The target was the phosphocarrier protein HPr from Actinomycetes, a small protein that relays phosphoryl groups in the bacterial phosphotransferase system. Its site was a largely helical face with a hydrophobic centre and a polar rim.

Target sequence: MTERRVKIMSRVGLHARPAALFVQTAAKAPMDVTVALDGRDPVNAKSILAVLGLDAHHGEEVTLAAAGDGAEELLTTLEGILSQEEHGRA

Starting nanobody (VHH): QVQLQESGGGSVQAGGSLKLSCAASGRTFGSIIIGWFRQAPGQDREFVATINTDGNTEYADSVKGRFTISRDNAKNTGYLQMNSLKPEDTAVYYCAALVFRDGNAEDATLYWGQGTQVTVSS

Residues are numbered sequentially along each chain, not by an antibody scheme. Nothing was measured in the laboratory, so every structure and effect on binding described here is a computational prediction.

At the start, the nanobody's Ile33, Phe37, Thr50 and Ala96 surrounded HPr's Leu49. Its Phe37 also met the target's Gly53, and its Phe47 lay on the target's Ala50. From CDR3, Leu98 and Leu110 covered HPr's Leu52. Around the rim, the binder's Asp44 and Glu106 formed salt bridges with HPr's Arg40 and Arg17, respectively, and its Glu58 hydrogen-bonded to HPr's Asn44. Each trial made one or more swaps in the best nanobody so far, called the template, and was compared with it.

The first trial, p.Leu98Val in CDR3, was predicted to stabilize the complex. Leucine had rested on HPr's Ile48 and Leu52, whereas valine met Leu49 and Leu52. The binder's Phe47 also reached the target's Leu49 as Thr50 left it, and its Trp112 reached the target's Gly53. The shorter side chain may have let the hydrophobic surfaces settle together more comfortably. Val98 entered the template.

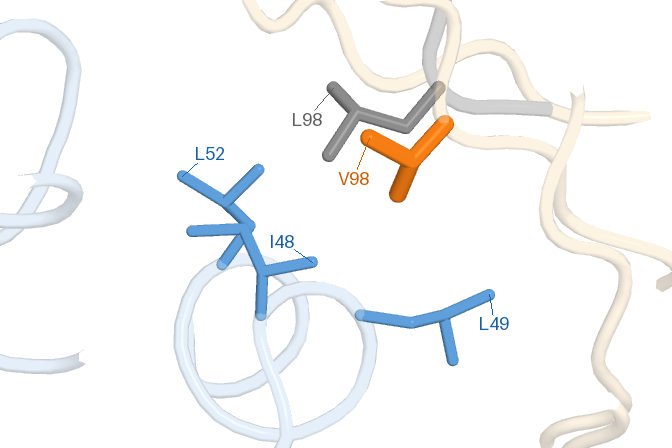
The p.Leu98Val swap, with the old side chain in gray, the new one in orange, and HPr's Ile48, Leu49 and Leu52 in blue. The close-ups each come from a single predicted structure, whose polar contacts are dashed; only those that persist from model to model count as bonds in the text.

In trial 2, p.Phe100Pro was predicted to leave stability essentially unchanged. This CDR3 phenylalanine had only grazed HPr's Ile48, and proline made no lasting contact, although the binder's Thr50 returned to the target's Leu49. The ring seemed to contribute little, and the template stayed as it was.

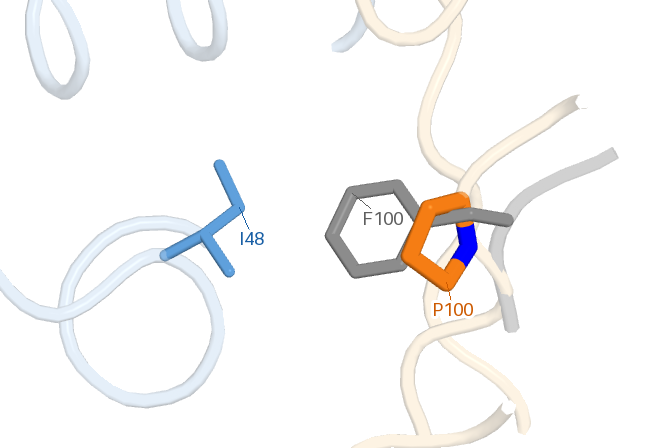
The p.Phe100Pro swap beside HPr's Ile48.

Trial 3 combined p.Phe100Val, p.Asn104Pro and p.Glu106Phe in CDR3, and together they were predicted to stabilize the complex. Neither Val100 nor Pro104 held on to the target. Position 106 gave up its salt bridge with HPr's Arg17 and laid a ring on Ala20, while the binder's Trp112 left the target's Gly53. Covering an exposed alanine may have been worth more than a solvated ion pair, but the trial could not apportion the credit. All three swaps were carried forward.

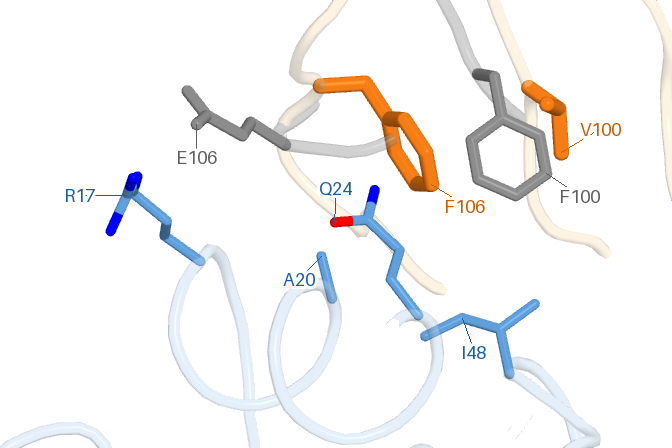
The p.Glu106Phe and p.Phe100Val swaps with HPr's Arg17, Ala20, Gln24 and Ile48.

With p.Ile33Asp, p.Val98Ile, p.Phe106Ser and p.Ala108Leu, trial 4 was predicted to destabilize the complex severely. In CDR1, Asp33 scarcely reached HPr's Leu49, against which isoleucine had packed. The binder's Ile98 kept the target's Ile48 and Leu49 but lost Leu52. Its Ser106 let go of HPr's Ala20, and Leu108 took up that residue instead of Ile48 and Leu52, which alanine had covered. Thinner hydrophobic packing and a charge beside the central leucine were plausible causes. The set was discarded.

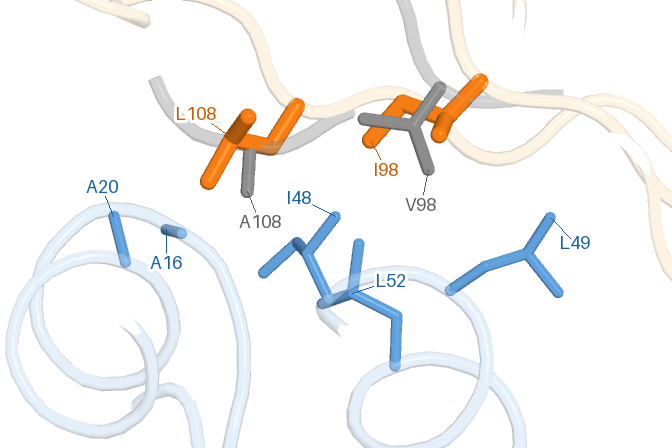
The p.Ala108Leu and p.Val98Ile swaps with HPr's Ala16, Ala20, Ile48, Leu49 and Leu52.

Trial 5, the reversion p.Val100Phe, was predicted to destabilize the complex. Valine had no steady partner, and the restored ring merely brushed HPr's Ile48, so the contacts did not explain the loss. The result did suggest that Val100 had contributed to the gain in trial 3, and valine stayed.

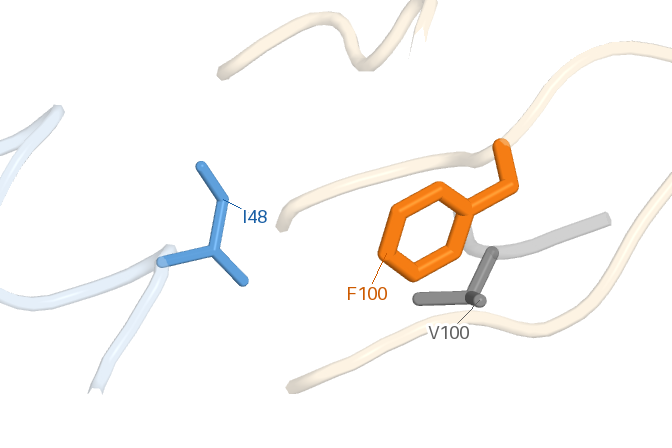
The p.Val100Phe swap near HPr's Ile48.

Trial 6 introduced p.Gly35Tyr, p.Thr50Val, p.Ala96Lys and p.Ala97Gln, which were predicted to destabilize the complex greatly. No reliable binding arrangement emerged, so new contacts could not be read. In the template, Thr50 had packed against HPr's Leu49, and the glycine and both alanines had just touched it. Larger side chains, one of them charged, probably crowded the space that received this leucine. None was kept.

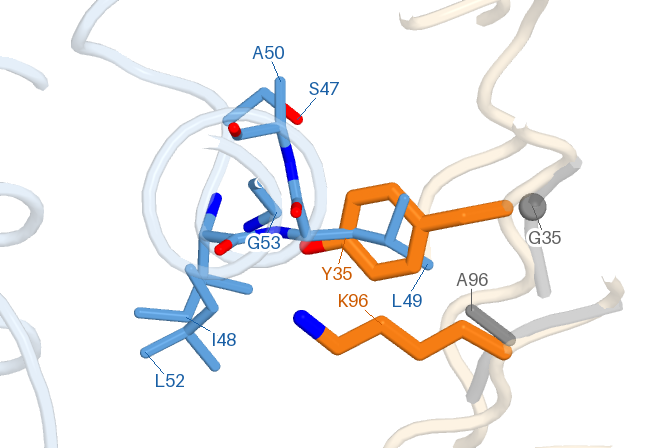
The p.Gly35Tyr and p.Ala96Lys swaps laid onto the earlier design's pose, with HPr's Ser47 to Ala50, Leu52 and Gly53.

In trial 7, p.Gly35Thr, p.Glu58Asp, p.Val98Ile and p.Leu110Gln were also predicted to destabilize the complex heavily, again leaving the docking uncertain. The set added bulk at two binder positions next to HPr's Leu49, shortened the partner of its Asn44, and put a polar amide where leucine had covered its Leu52. Any of these could have mattered, and the template stood.

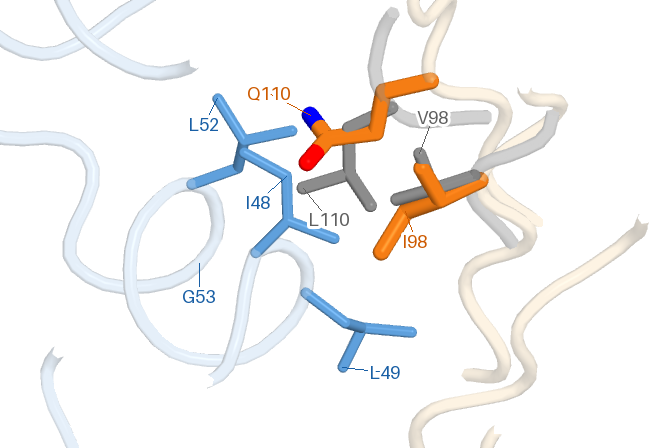
The p.Val98Ile and p.Leu110Gln swaps laid onto the earlier design's pose, with HPr's Ile48, Leu49, Leu52 and Gly53.

For trial 8, the swaps were p.Ile34Arg, p.Phe106Asn and p.Ala108Gly, and the prediction was a destabilized complex. The binder's Arg34, like isoleucine before it, hardly met HPr's Leu49. Its Asn106 lost the packing on the target's Ala20 and only skimmed Ile48, while Gly108 traded packing on HPr's Ile48 and Leu52 for glancing contact with Ala16 and Leu52. The binder's Leu110 gained the target's Leu49, apparently too little to offset the nonpolar surface removed from CDR3. The swaps were dropped.

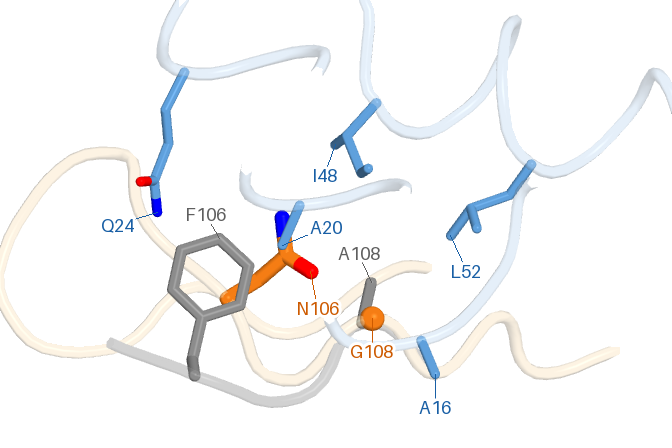
The p.Ala108Gly and p.Phe106Asn swaps with HPr's Ala16, Ala20, Gln24, Ile48 and Leu52.

On its own, p.Leu110Trp in trial 9 was predicted to destabilize the complex sharply. Leucine had sat against HPr's Leu52, and with tryptophan the nanobody could not be placed with confidence. The fused rings were probably too large for that space, so Leu110 remained.

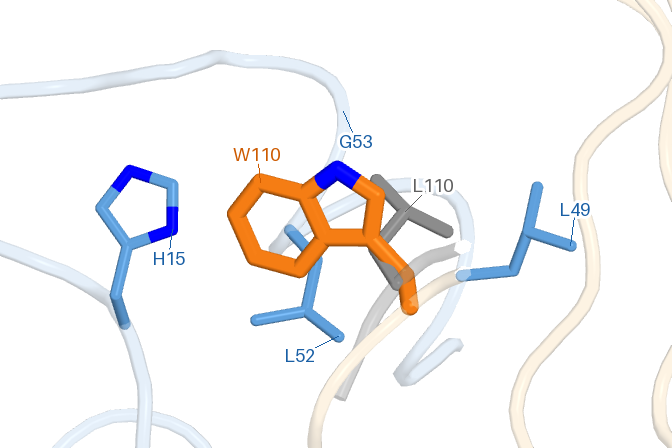
The p.Leu110Trp swap laid onto the earlier design's pose, with HPr's His15, Leu49, Leu52 and Gly53.

Trial 10 brought together p.Gly35Leu, p.Glu58Met and p.Val98Pro, with a large destabilization of the complex predicted. No dependable pose was found. Methionine could not replace the carboxylate's hydrogen bond to HPr's Asn44, leucine added bulk beside the target's Leu49, and proline may have distorted the backbone where valine had met the hydrophobic centre. The template was retained.

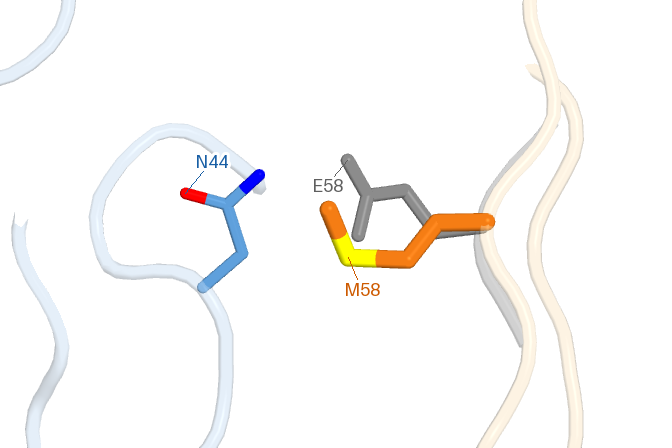
The p.Glu58Met swap laid onto the earlier design's pose, with HPr's Asn44.

Trial 11 made p.Glu58Asp, p.Pro104Asn, p.Ala105Leu and p.Ala108Phe, a combination predicted to stabilize the complex. In CDR2, Asp58 preserved the hydrogen bond to HPr's Asn44, and the restored Asn104 stayed clear of the target, as proline had. Where Ala105 had made no steady contact, leucine reached HPr's Ala20, Gln24 and Ile48. The binder's Phe108 covered the target's Ala16 and Leu52, in place of alanine's Ile48 and Leu52. Nearby, its Phe106 gained HPr's Arg17, its Phe47 exchanged the target's Leu49 for Val43, and its Val98 lost the target's Ile48. Broader nonpolar coverage by CDR3 was a likely explanation, though no swap was tested alone. This design became the template.

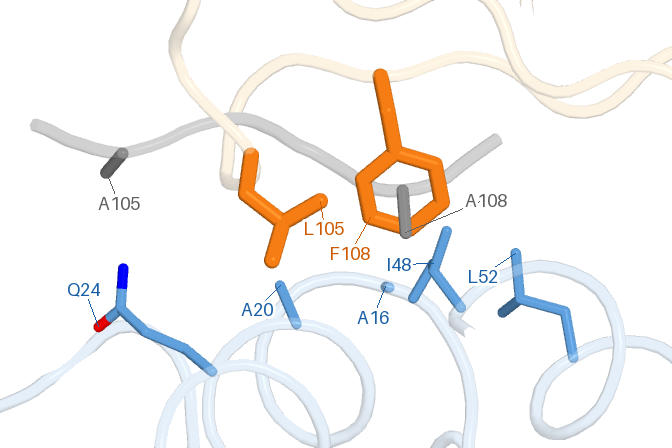
The p.Ala108Phe and p.Ala105Leu swaps with HPr's Ala16, Ala20, Gln24, Ile48 and Leu52.

In trial 12, p.Ile33Thr, p.Thr50Phe, p.Ala96Val and p.Phe108Tyr were predicted to destabilize the complex profoundly, and the binding mode was unresolved. The binder's Ile33 and Ala96 had packed on HPr's Leu49, with Thr50 just beside it, so the set reshaped that enclosure from several sides. It also added a hydroxyl to the ring covering the target's Ala16 and Leu52. Crowding seemed plausible, but no single swap could be blamed, and none was adopted.

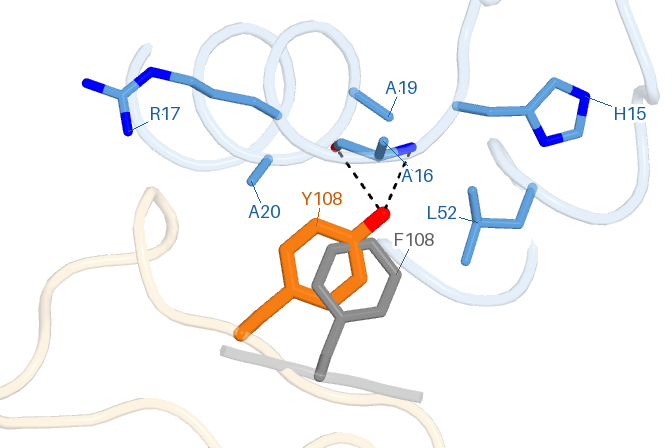
The p.Phe108Tyr swap with HPr's His15, Ala16, Arg17, Ala19, Ala20 and Leu52.

The swaps of trial 13, p.Ile34Pro, p.Asp58Asn, p.Val98Ile and p.Leu105Tyr, were predicted to destabilize the complex strongly. Locally, little looked amiss. The binder's Pro34 still grazed HPr's Leu49, its Asn58 kept the hydrogen bond to HPr's Asn44, and its Ile98 and Tyr105 added the target's Leu52 and Val23, respectively. However, the binder's Ile33 lost HPr's Leu49 and its Leu110 lost HPr's Leu52. Proline may have displaced its neighbour Ile33, with the new contacts a poor exchange for central ones. The template did not change.

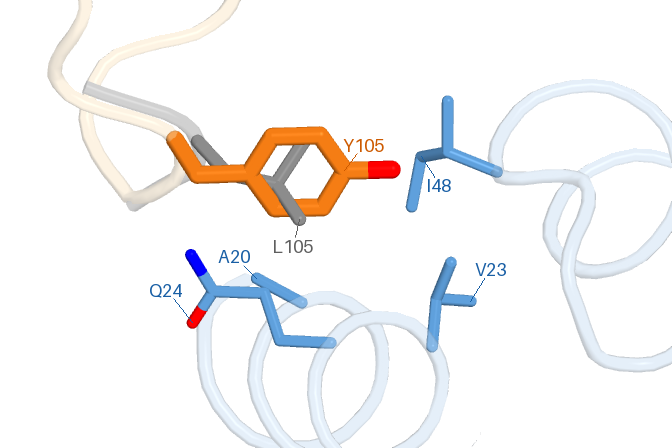
The p.Leu105Tyr swap with HPr's Ala20, Val23, Gln24 and Ile48.

Trial 14, p.Leu110Phe, was predicted neither to stabilize nor to destabilize the complex appreciably. Phenylalanine lay on HPr's Leu52 as leucine had, and the binder's Trp112 regained the target's Gly53. The position apparently had room for a single ring, though not for tryptophan. Leucine was kept.

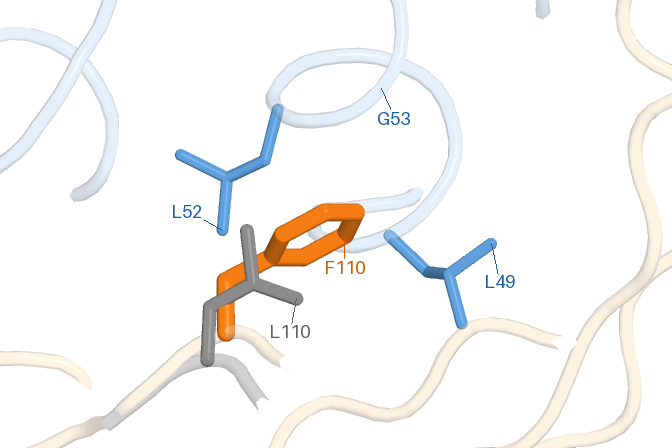
The p.Leu110Phe swap with HPr's Leu49, Leu52 and Gly53.

Trial 15 tested p.Val98Tyr, which was predicted to destabilize the complex drastically. Valine had packed only on HPr's Leu49, while tyrosine also reached Ile48 and Leu52. Although the binder's Thr50 gained the target's Leu49, its Phe47, Leu105 and Leu110 lost HPr's Val43, Ile48 and Leu52, respectively. The ring seemed to win its contacts by displacing its neighbours, consistent with the earlier preference for valine over leucine. Val98 stayed.

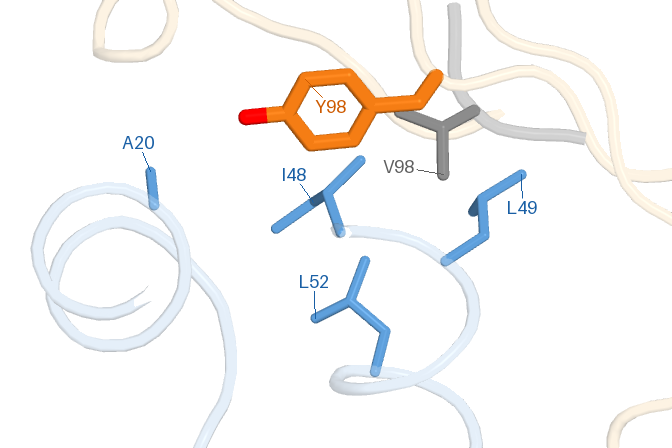
The p.Val98Tyr swap with HPr's Ala20, Ile48, Leu49 and Leu52.

Predicted stability barely moved with p.Leu105Met in trial 16. Leucine had packed on HPr's Ala20, Gln24 and Ile48, whereas methionine only brushed the first two. Close packing here was apparently not essential, which cautioned against crediting Leu105 for the gain in trial 11. The template kept leucine.

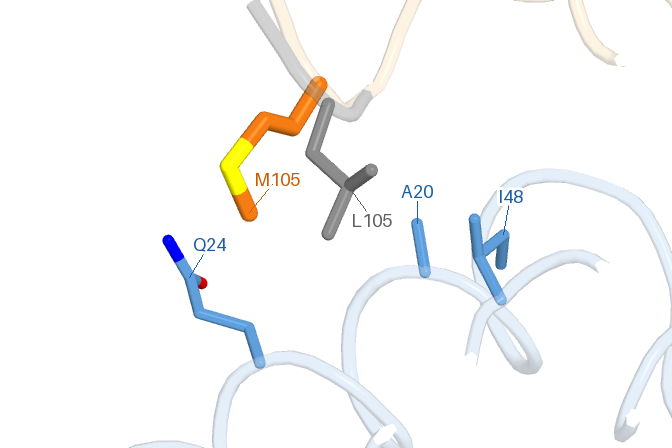
The p.Leu105Met swap with HPr's Ala20, Gln24 and Ile48.

In trial 17, p.Phe108Glu was predicted to destabilize the complex. Glutamate still met HPr's Ala16 but left Leu52, and it formed no salt bridge. The binder's Phe47, Leu105 and Phe106 also lost the target's Val43, Gln24 and Arg17, respectively, although its Thr50 gained HPr's Leu49. A carboxylate probably suited this nonpolar patch poorly, and the ring may have braced the surrounding loop. Phe108 was retained.

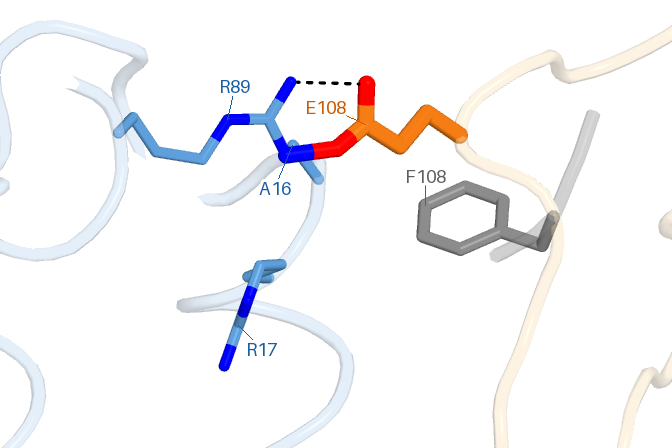
The p.Phe108Glu swap, with the old binder laid onto the new pose, beside HPr's Ala16, Arg17 and Arg89.

Trial 18 combined p.Gly35Asp, p.Phe106Ile and p.Phe108Met, which were predicted to destabilize the complex severely and gave no trustworthy pose. The binder's Phe106 had spread across HPr's Arg17, Ala20, Leu21 and Gln24, and its Phe108 across the target's Ala16 and Leu52. Removing both rings could have been costly, as could placing a charge next to HPr's Leu49. The set was not taken up.

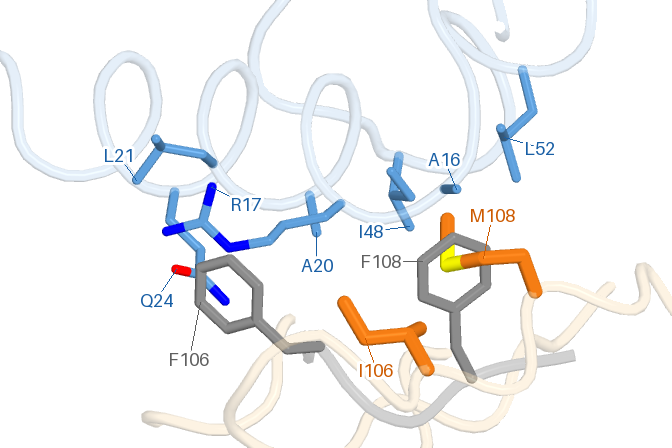
The p.Phe108Met and p.Phe106Ile swaps with HPr's Ala16, Arg17, Ala20, Leu21, Gln24, Ile48 and Leu52.

The best design overall was that of trial 11, which was predicted to form a far more stable complex than the starting nanobody, with a confidently modelled interface. It carried p.Glu58Asp, p.Leu98Val, p.Phe100Val, p.Ala105Leu, p.Glu106Phe and p.Ala108Phe.

Final sequence: QVQLQESGGGSVQAGGSLKLSCAASGRTFGSIIIGWFRQAPGQDREFVATINTDGNTDYADSVKGRFTISRDNAKNTGYLQMNSLKPEDTAVYYCAAVVVRDGNLFDFTLYWGQGTQVTVSS

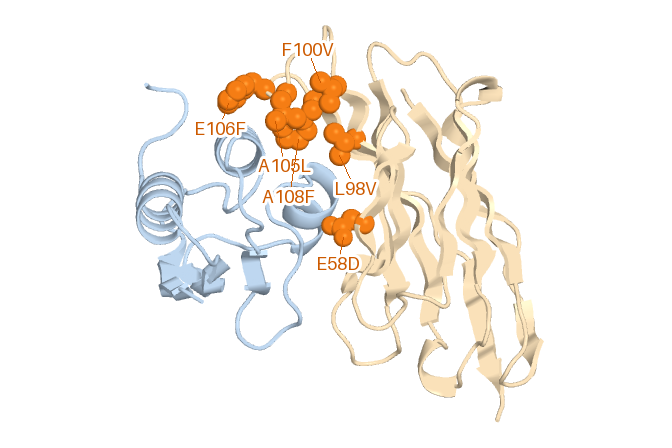
The whole final complex, with HPr in pale blue, the nanobody in pale orange, and side chains that differ from the start as orange spheres.

The predictions favored a binder that enclosed HPr's Leu49 with Ile33, Phe37, Ala96 and a compact Val98, and covered HPr's Leu52 with leucine or phenylalanine at 110. They also favored nonpolar CDR3 side chains along the target's helical face: Phe108 on Ala16 and Leu52, Phe106 over Arg17 to Gln24, and leucine or methionine at 105. Valine was preferred to phenylalanine at binder position 100, for reasons the contacts did not reveal. At the rim, the best design kept Asp44 paired with HPr's Arg40, Asp58 hydrogen-bonded to HPr's Asn44, and Phe47 on HPr's Val43 and Ala50.

The clearest things to avoid in the binder were tyrosine at 98, tryptophan at 110 and glutamate at 108. Every set that replaced Gly35 or Phe106 also fared worse, although neither position was changed alone. Overall, the predictions favored modest side chains around the target's central leucine and broader hydrophobic coverage beside it.